# Reading an antibody interface on a thioesterase domain

A lone tryptophan sits in a strand of this target, a thioesterase domain-containing protein, in a patch it shares with a tyrosine, arginines and several acidic side chains. Our binder, an antibody Fv, addresses these strands and their neighboring loops.

Target sequence: MIDKLAAALPTTQAKRDTTALLKGVPFAAFLGVRLELAGDELTAHLPFAPHLIGNPMIPALHGGVIGAFMEITAMAQLALHKNFEQAPKPIDVTVQYLRSGRAEETYARAIVNRVGRTVANVEVTAWQDQIAHPIATLQAHFLLA

Starting antibody: VH: QVQLKQSDAELVKPGASVKISCKASGYDFTDFNMHWVKQKPEQGLDWIGYINPSSGYTKYNEKFKDKVTLTADKSSSTASMHLNSLTSEDSAVYFCKRGNFPPDYWGQGTTLTVSS VL: DILMTQSHKFMSTSVGDRVSITCKASQDLEKYVAWYQQKPGRSPKVLIYSISKRHTGVPDRFTGSGSGTDFTLTISNVQSEDLTDYFCQQYYSIKLTFGVGTKLELK

Antibody residues are labelled HC (heavy chain) or LC (light chain) and numbered sequentially along each chain, rather than by an antibody scheme. Unlabelled residues belong to the target. All structures and binding outcomes here are computed, and none has been measured.

In the starting model, the heavy chain meets Arg34, Glu36, Glu105 and Tyr107, while the light chain reaches Asp40, Glu41, Arg109 and Ile131. Each mutant is built from, and compared with, the parent sequence, meaning the best design so far.

## Around Glu105 and Tyr107

HC Tyr57→Met with LC Tyr32→Phe is predicted to be very harmful. In the parent, HC Tyr57 in CDR-H2 rests against Glu104 and Glu105, and LC Tyr32 in CDR-L1 lies against Arg109. The mutations remove an aromatic ring from the first site and a hydroxyl from the second. The mutant cannot be placed reliably on the target, and the two effects cannot be separated.

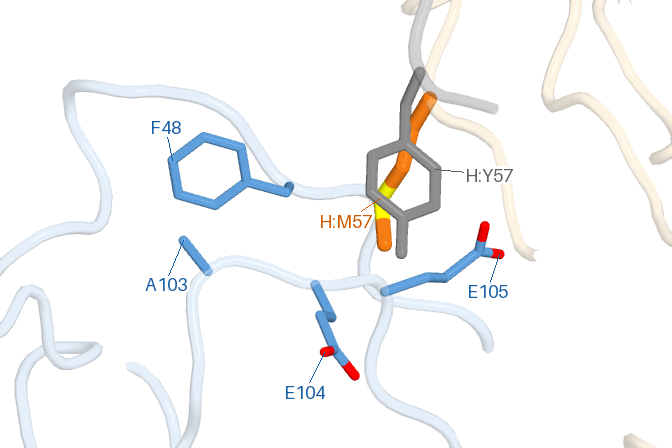
HC Tyr57→Met, with the old side chain in gray, the new one in orange, and target residues including Phe48, Glu104 and Glu105 in blue. Only one of the repeated predictions is pictured each time, with dashes for its possible hydrogen bonds; the text counts only contacts that most of the models share.

HC Asn33→Asp leaves predicted binding about the same, and the parent stays. This CDR-H1 asparagine hydrogen bonds to Arg34 and Glu105. Aspartate forms a salt bridge with the arginine but puts a negative charge beside the glutamate, which also loses its hydrogen bond from HC Asn52. Attraction and repulsion plausibly cancel.

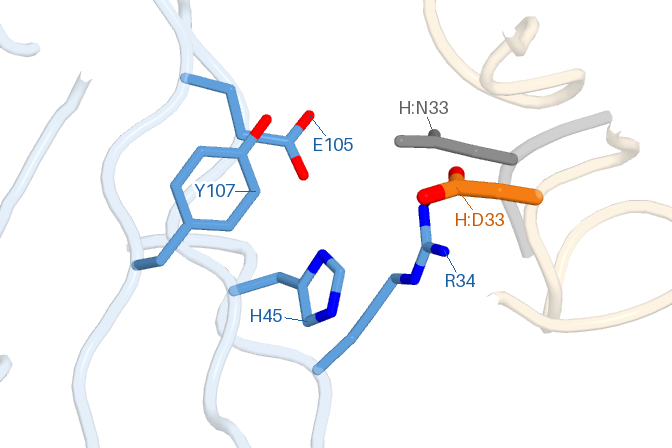
HC Asn33→Asp with Arg34, His45, Glu105 and Tyr107.

With HC Tyr57→Asn, predicted affinity falls sharply. A small amide offers much less surface than the ring lying on Glu104 and Glu105, which may matter in this parent, but there is no trustworthy model of the new contacts.

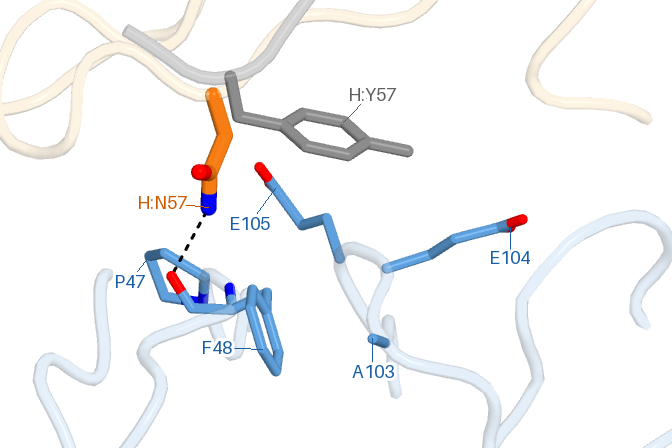
HC Tyr57→Asn near Pro47, Phe48, Glu104 and Glu105.

HC Tyr50→Phe is expected to hurt badly. The CDR-H2 tyrosine leans on Glu105 and hydrogen bonds to both Glu105 and Tyr107. The mutant has no dependable bound structure, but since phenylalanine lacks only the hydroxyl, losing those hydrogen bonds is the likely cause.

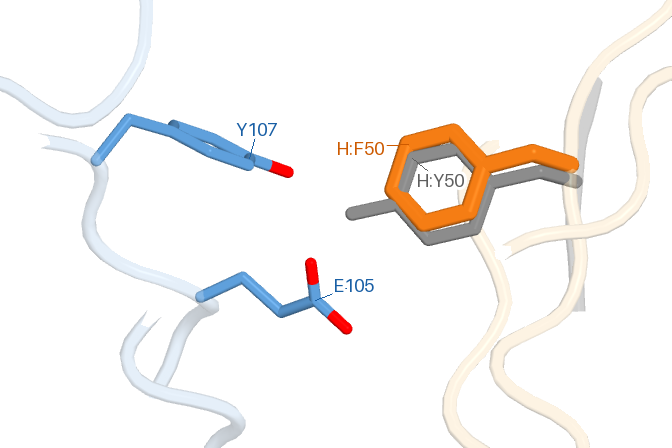
HC Tyr50→Phe beside Glu105 and Tyr107.

Pairing HC Tyr57→Thr with LC Lys53→Asn makes predicted binding far weaker. The pair removes both the ring over Glu104 and Glu105 and the CDR-L2 charge that forms a salt bridge with Asp40. Either loss could matter, and the mutant's placement is too uncertain to say more. The starting antibody remains the parent.

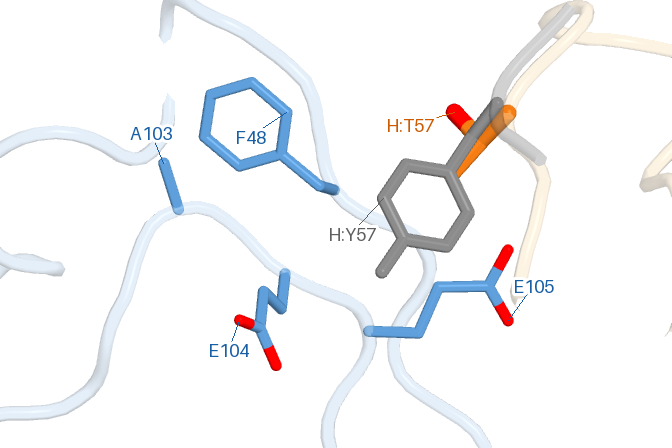
HC Tyr57→Thr with Phe48, Glu104 and Glu105.

## Glu36, Ile131 and the Phe48 loop

HC Asn100→Thr with LC Tyr92→Val is predicted to boost binding. In CDR-H3, HC Thr100 keeps a hydrogen bond from its backbone to Glu36 but gives up the asparagine's side-chain contacts there. In CDR-L3, LC Val92 still touches Ile131 and adds a backbone-to-backbone hydrogen bond with it.

Nearby, HC Phe101 gains contact with Trp127 and bonds through its backbone to Glu36, although LC Lys31 loses its salt bridge to Glu41. The compact, beta-branched replacements may let the loops settle more closely, but neither can be credited alone. Both enter the parent sequence.

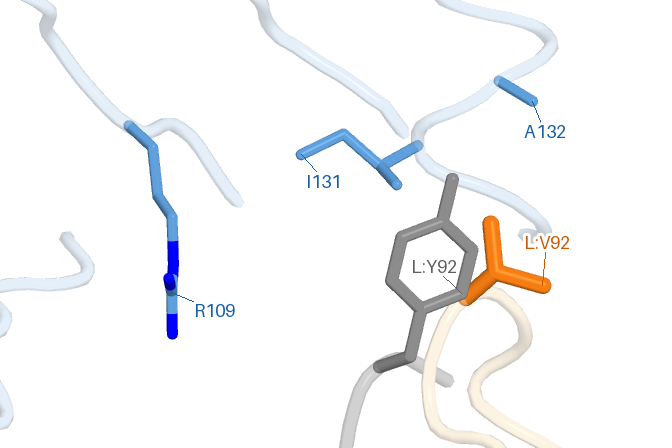
LC Tyr92→Val with Arg109, Ile131 and Ala132.

HC Tyr57→Asn, made in this new parent, is predicted to be helpful and is carried forward. Here the tyrosine lies against Phe48, Glu104 and Glu105 and hydrogen bonds to the Glu105 backbone. Asparagine trades all that for a hydrogen bond to the backbone of Phe48.

The same mutation is predicted to be very harmful in the starting antibody. Perhaps better-seated CDR3 loops make the ring dispensable. Whatever the cause, a mutation's effect depends on the sequence around it.

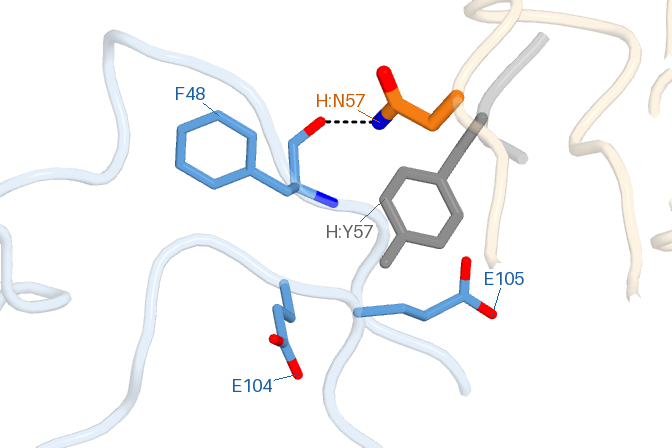
HC Tyr57→Asn beside Phe48, Glu104 and Glu105.

Combining HC Thr100→Asn with LC Val92→Thr is expected to hurt, so neither is kept. The backbone bonds to Glu36 and Ile131 survive, and HC Asn100 now touches His45. However, LC Thr92 no longer nestles against Ile131, and HC Phe101 loses contact with Tyr107. Threonine replaces one of valine's methyl groups with a hydroxyl, probably a poorer match for isoleucine, though the heavy-chain reversal may also contribute.

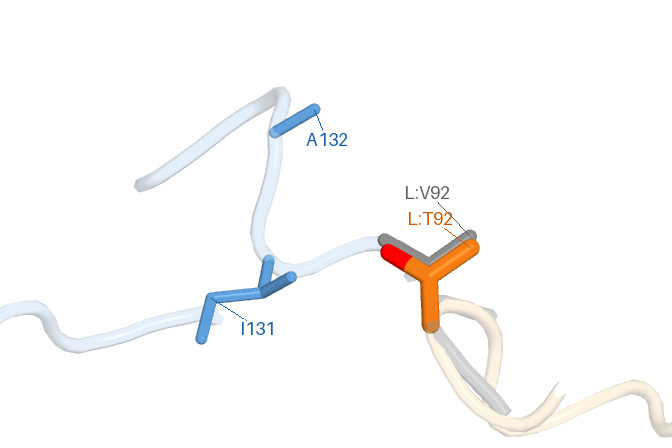
LC Val92→Thr next to Ile131 and Ala132.

## Along the Arg34 strand

For HC Thr30→Val plus HC Asn33→Phe, predicted affinity falls steeply, and the parent is unchanged. HC Thr30 only grazes Arg34, whereas HC Asn33 hydrogen bonds to Arg34 and Glu105. No reliable complex emerges for the mutant. A bulky nonpolar ring between charged residues is a reasonable suspect, given that small, polar aspartate is tolerated there in the starting antibody, but the valine cannot be excluded.

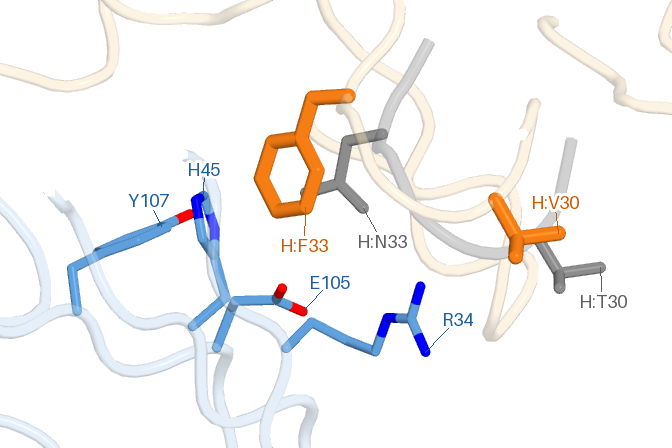
HC Asn33→Phe and HC Thr30→Val with Arg34, His45, Glu105 and Tyr107.

With HC Asp31→Tyr and HC Thr100→Gln, predicted binding is stronger, and both join the parent sequence. HC Asp31 bonds to Arg34 through its own backbone. The tyrosine instead lies along Arg34 and hydrogen bonds to the backbone of Leu35. HC Gln100 preserves the backbone bond to Glu36. Elsewhere, LC Ile94 gains contact with Trp127, while HC Asn33 lets go of Arg34.

A ring that covers an arginine and carries a polar tip seems well suited to this strand, although the glutamine may share the credit.

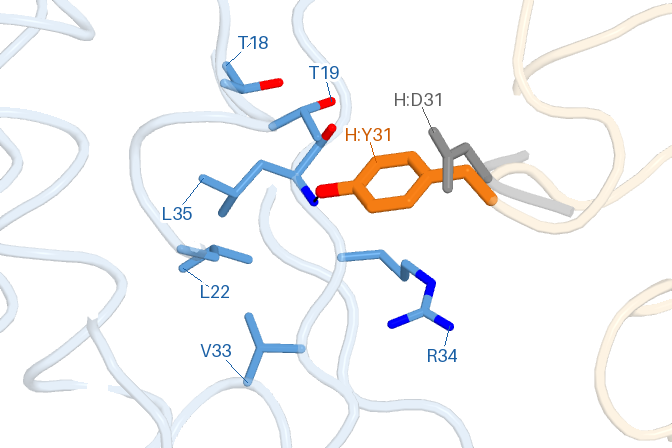
HC Asp31→Tyr among Thr18, Leu22, Arg34 and Leu35.

HC Ser54→Thr together with HC Gly99→Glu is predicted to diminish binding and is dropped. HC Thr54 turns a glancing contact with Arg34 into a hydrogen bond. HC Glu99, however, presses a carboxylate close to Glu36, which the glycine hardly reaches. Contacts between HC Phe32 and Glu36 and between LC Ile94 and Trp127 disappear. Repulsion and crowding probably outweigh the new bond.

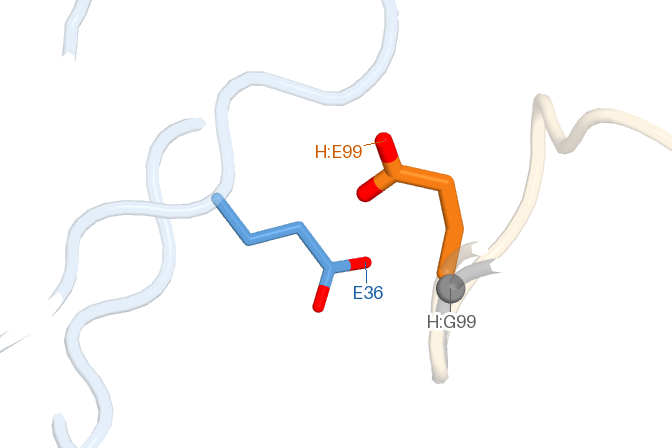
HC Gly99→Glu beside Glu36.

## From Trp127 to Asp40 and Glu41

HC Phe101→Tyr with LC Tyr49→Phe is predicted to be harmful, leaving the parent in place. HC Phe101 sits against Thr43, Tyr107 and Trp127. As tyrosine, it retains Thr43 and its backbone bond to Glu36, but leans on Glu36 in place of the aromatic residues.

Meanwhile, the framework residue LC Tyr49 hydrogen bonds to the side chain and backbone of Asp40 and rests on Glu41, whereas phenylalanine merely brushes that region. The pair seems to add a hydroxyl where it fits poorly and remove one where it has partners.

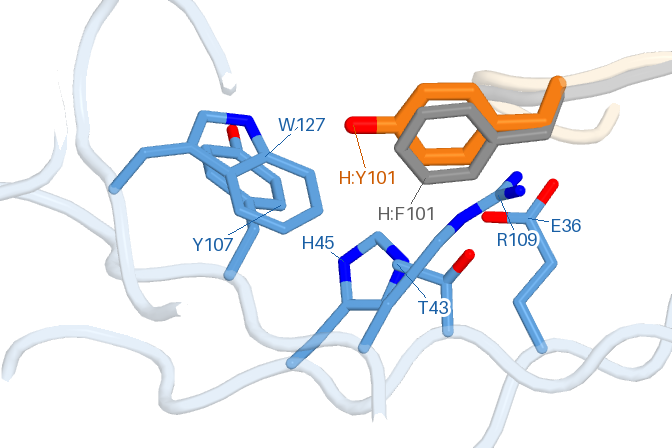
HC Phe101→Tyr with Glu36, Thr43, Tyr107 and Trp127.

LC Tyr32→Phe plus LC Ser93→Val makes predicted binding much weaker, and neither is retained. The local contacts do not explain it: LC Phe32 still meets Arg109 and Ile131, and LC Val93 still meets Gln130. Farther away, HC Tyr50 loses its hydrogen bond to Tyr107, and HC Phe101 parts from Tyr107 and Trp127. The light-chain changes may therefore shift how the whole Fv sits.

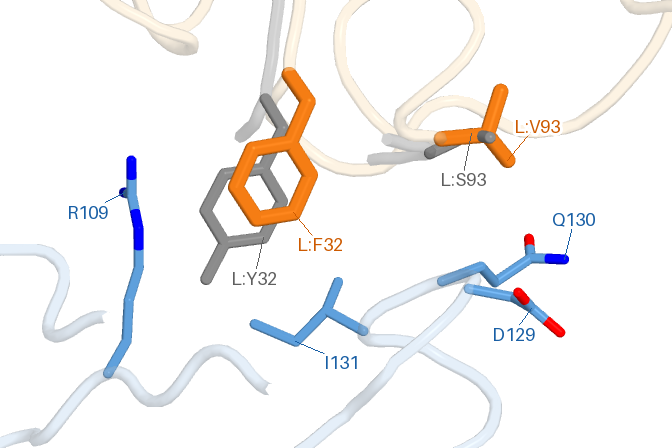
LC Tyr32→Phe and LC Ser93→Val with Arg109, Asp129, Gln130 and Ile131.

## The CDR1 loops and their neighbors

HC Phe32→Leu is predicted to be harmless, but brings no clear gain and is not adopted. Leucine rests against Glu36 just as phenylalanine does, suggesting that this contact does not require an aromatic ring.

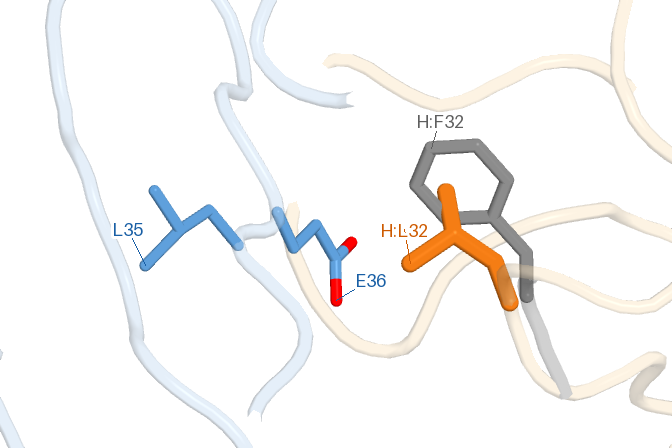
HC Phe32→Leu next to Leu35 and Glu36.

LC Tyr32→Ile with LC Tyr49→Arg is expected to hurt greatly, so the parent stands. LC Ile32 keeps contact with Ile131 but no longer reaches Arg109. LC Arg49 forms a salt bridge with Glu41 and forfeits the tyrosine's hydrogen bonds to Asp40. LC Lys31 loses its own bridge to Glu41, so the arginine may only be replacing an existing partner. HC Phe101 also loses contact with Tyr107. Either mutation could be responsible.

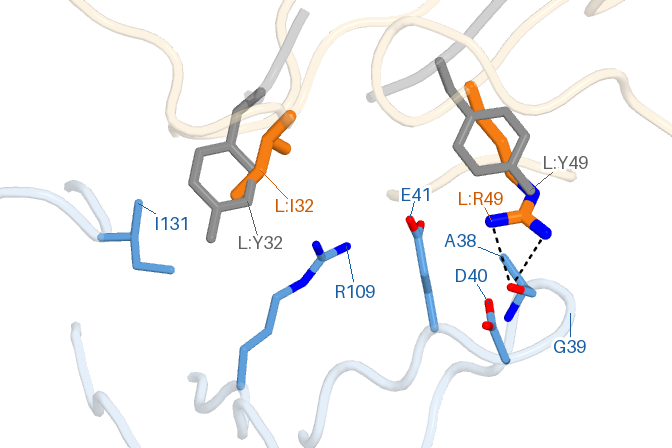
LC Tyr49→Arg and LC Tyr32→Ile with Asp40, Glu41, Arg109 and Ile131.

After HC Tyr31→Trp, predicted affinity is essentially unchanged, and the tyrosine stays. Tryptophan maintains the contacts with Arg34 and the Leu35 backbone and adds a bond from its own backbone to Arg34. It also extends to a helix, touching Thr19 and Leu22 and hydrogen bonding to Thr18. LC Ile94 loses contact with Trp127, which may offset these gains. A larger footprint does not guarantee stronger predicted binding.

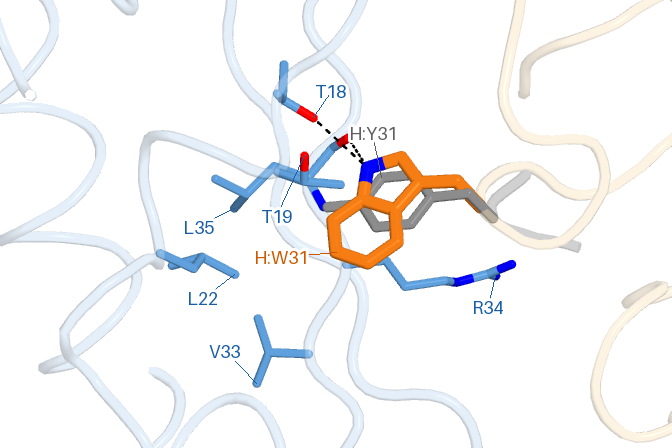
HC Tyr31→Trp among Thr18, Thr19, Leu22, Arg34 and Leu35.

## The whole interface

The best design carries HC Asp31→Tyr, HC Tyr57→Asn, HC Asn100→Gln and LC Tyr92→Val. Its predicted binding is far stronger than the starting antibody's, and its interface is modelled with confidence.

Final antibody: VH: QVQLKQSDAELVKPGASVKISCKASGYDFTYFNMHWVKQKPEQGLDWIGYINPSSGNTKYNEKFKDKVTLTADKSSSTASMHLNSLTSEDSAVYFCKRGQFPPDYWGQGTTLTVSS VL: DILMTQSHKFMSTSVGDRVSITCKASQDLEKYVAWYQQKPGRSPKVLIYSISKRHTGVPDRFTGSGSGTDFTLTISNVQSEDLTDYFCQQYVSIKLTFGVGTKLELK

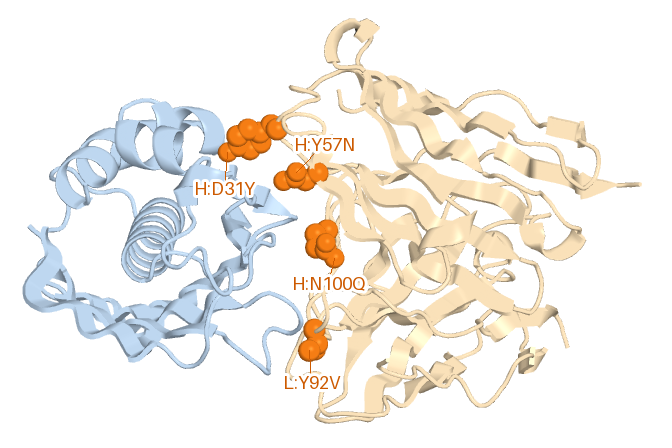
The final complex, with the target in pale blue, the antibody in pale orange and side chains that differ from the start as orange spheres.

The predictions favor a nonpolar center, with HC Phe101 and LC Ile94 against Tyr107 and Trp127 and a compact LC Val92 beside Ile131. Around it, they favor tyrosines with polar partners: HC Tyr50 at Tyr107 and, on evidence from paired mutations, LC Tyr49 at Asp40. LC Tyr32 is also worth keeping against Arg109, since every pair that replaces it is predicted to be very harmful.

Along the Arg34 strand, the models prefer a large aromatic that can hydrogen bond at HC 31 and a small polar residue at HC 33, and they accept phenylalanine or leucine at HC 32. The backbone at HC 100 and HC 101 holds Glu36. Asparagine at HC 57 is favored only in the background with the altered CDR3 loops. Lysines complement the acidic rim, with HC Lys59 at Glu104, LC Lys31 at Glu41, and LC Lys53 at both Asp40 and Glu41.

Above all, the predictions argue against removing the HC Tyr50 hydroxyl. More tentatively, they advise avoiding an acid at HC 99 beside Glu36, a bulky ring at HC 33, and changes that draw HC Phe101 away from Tyr107 and Trp127.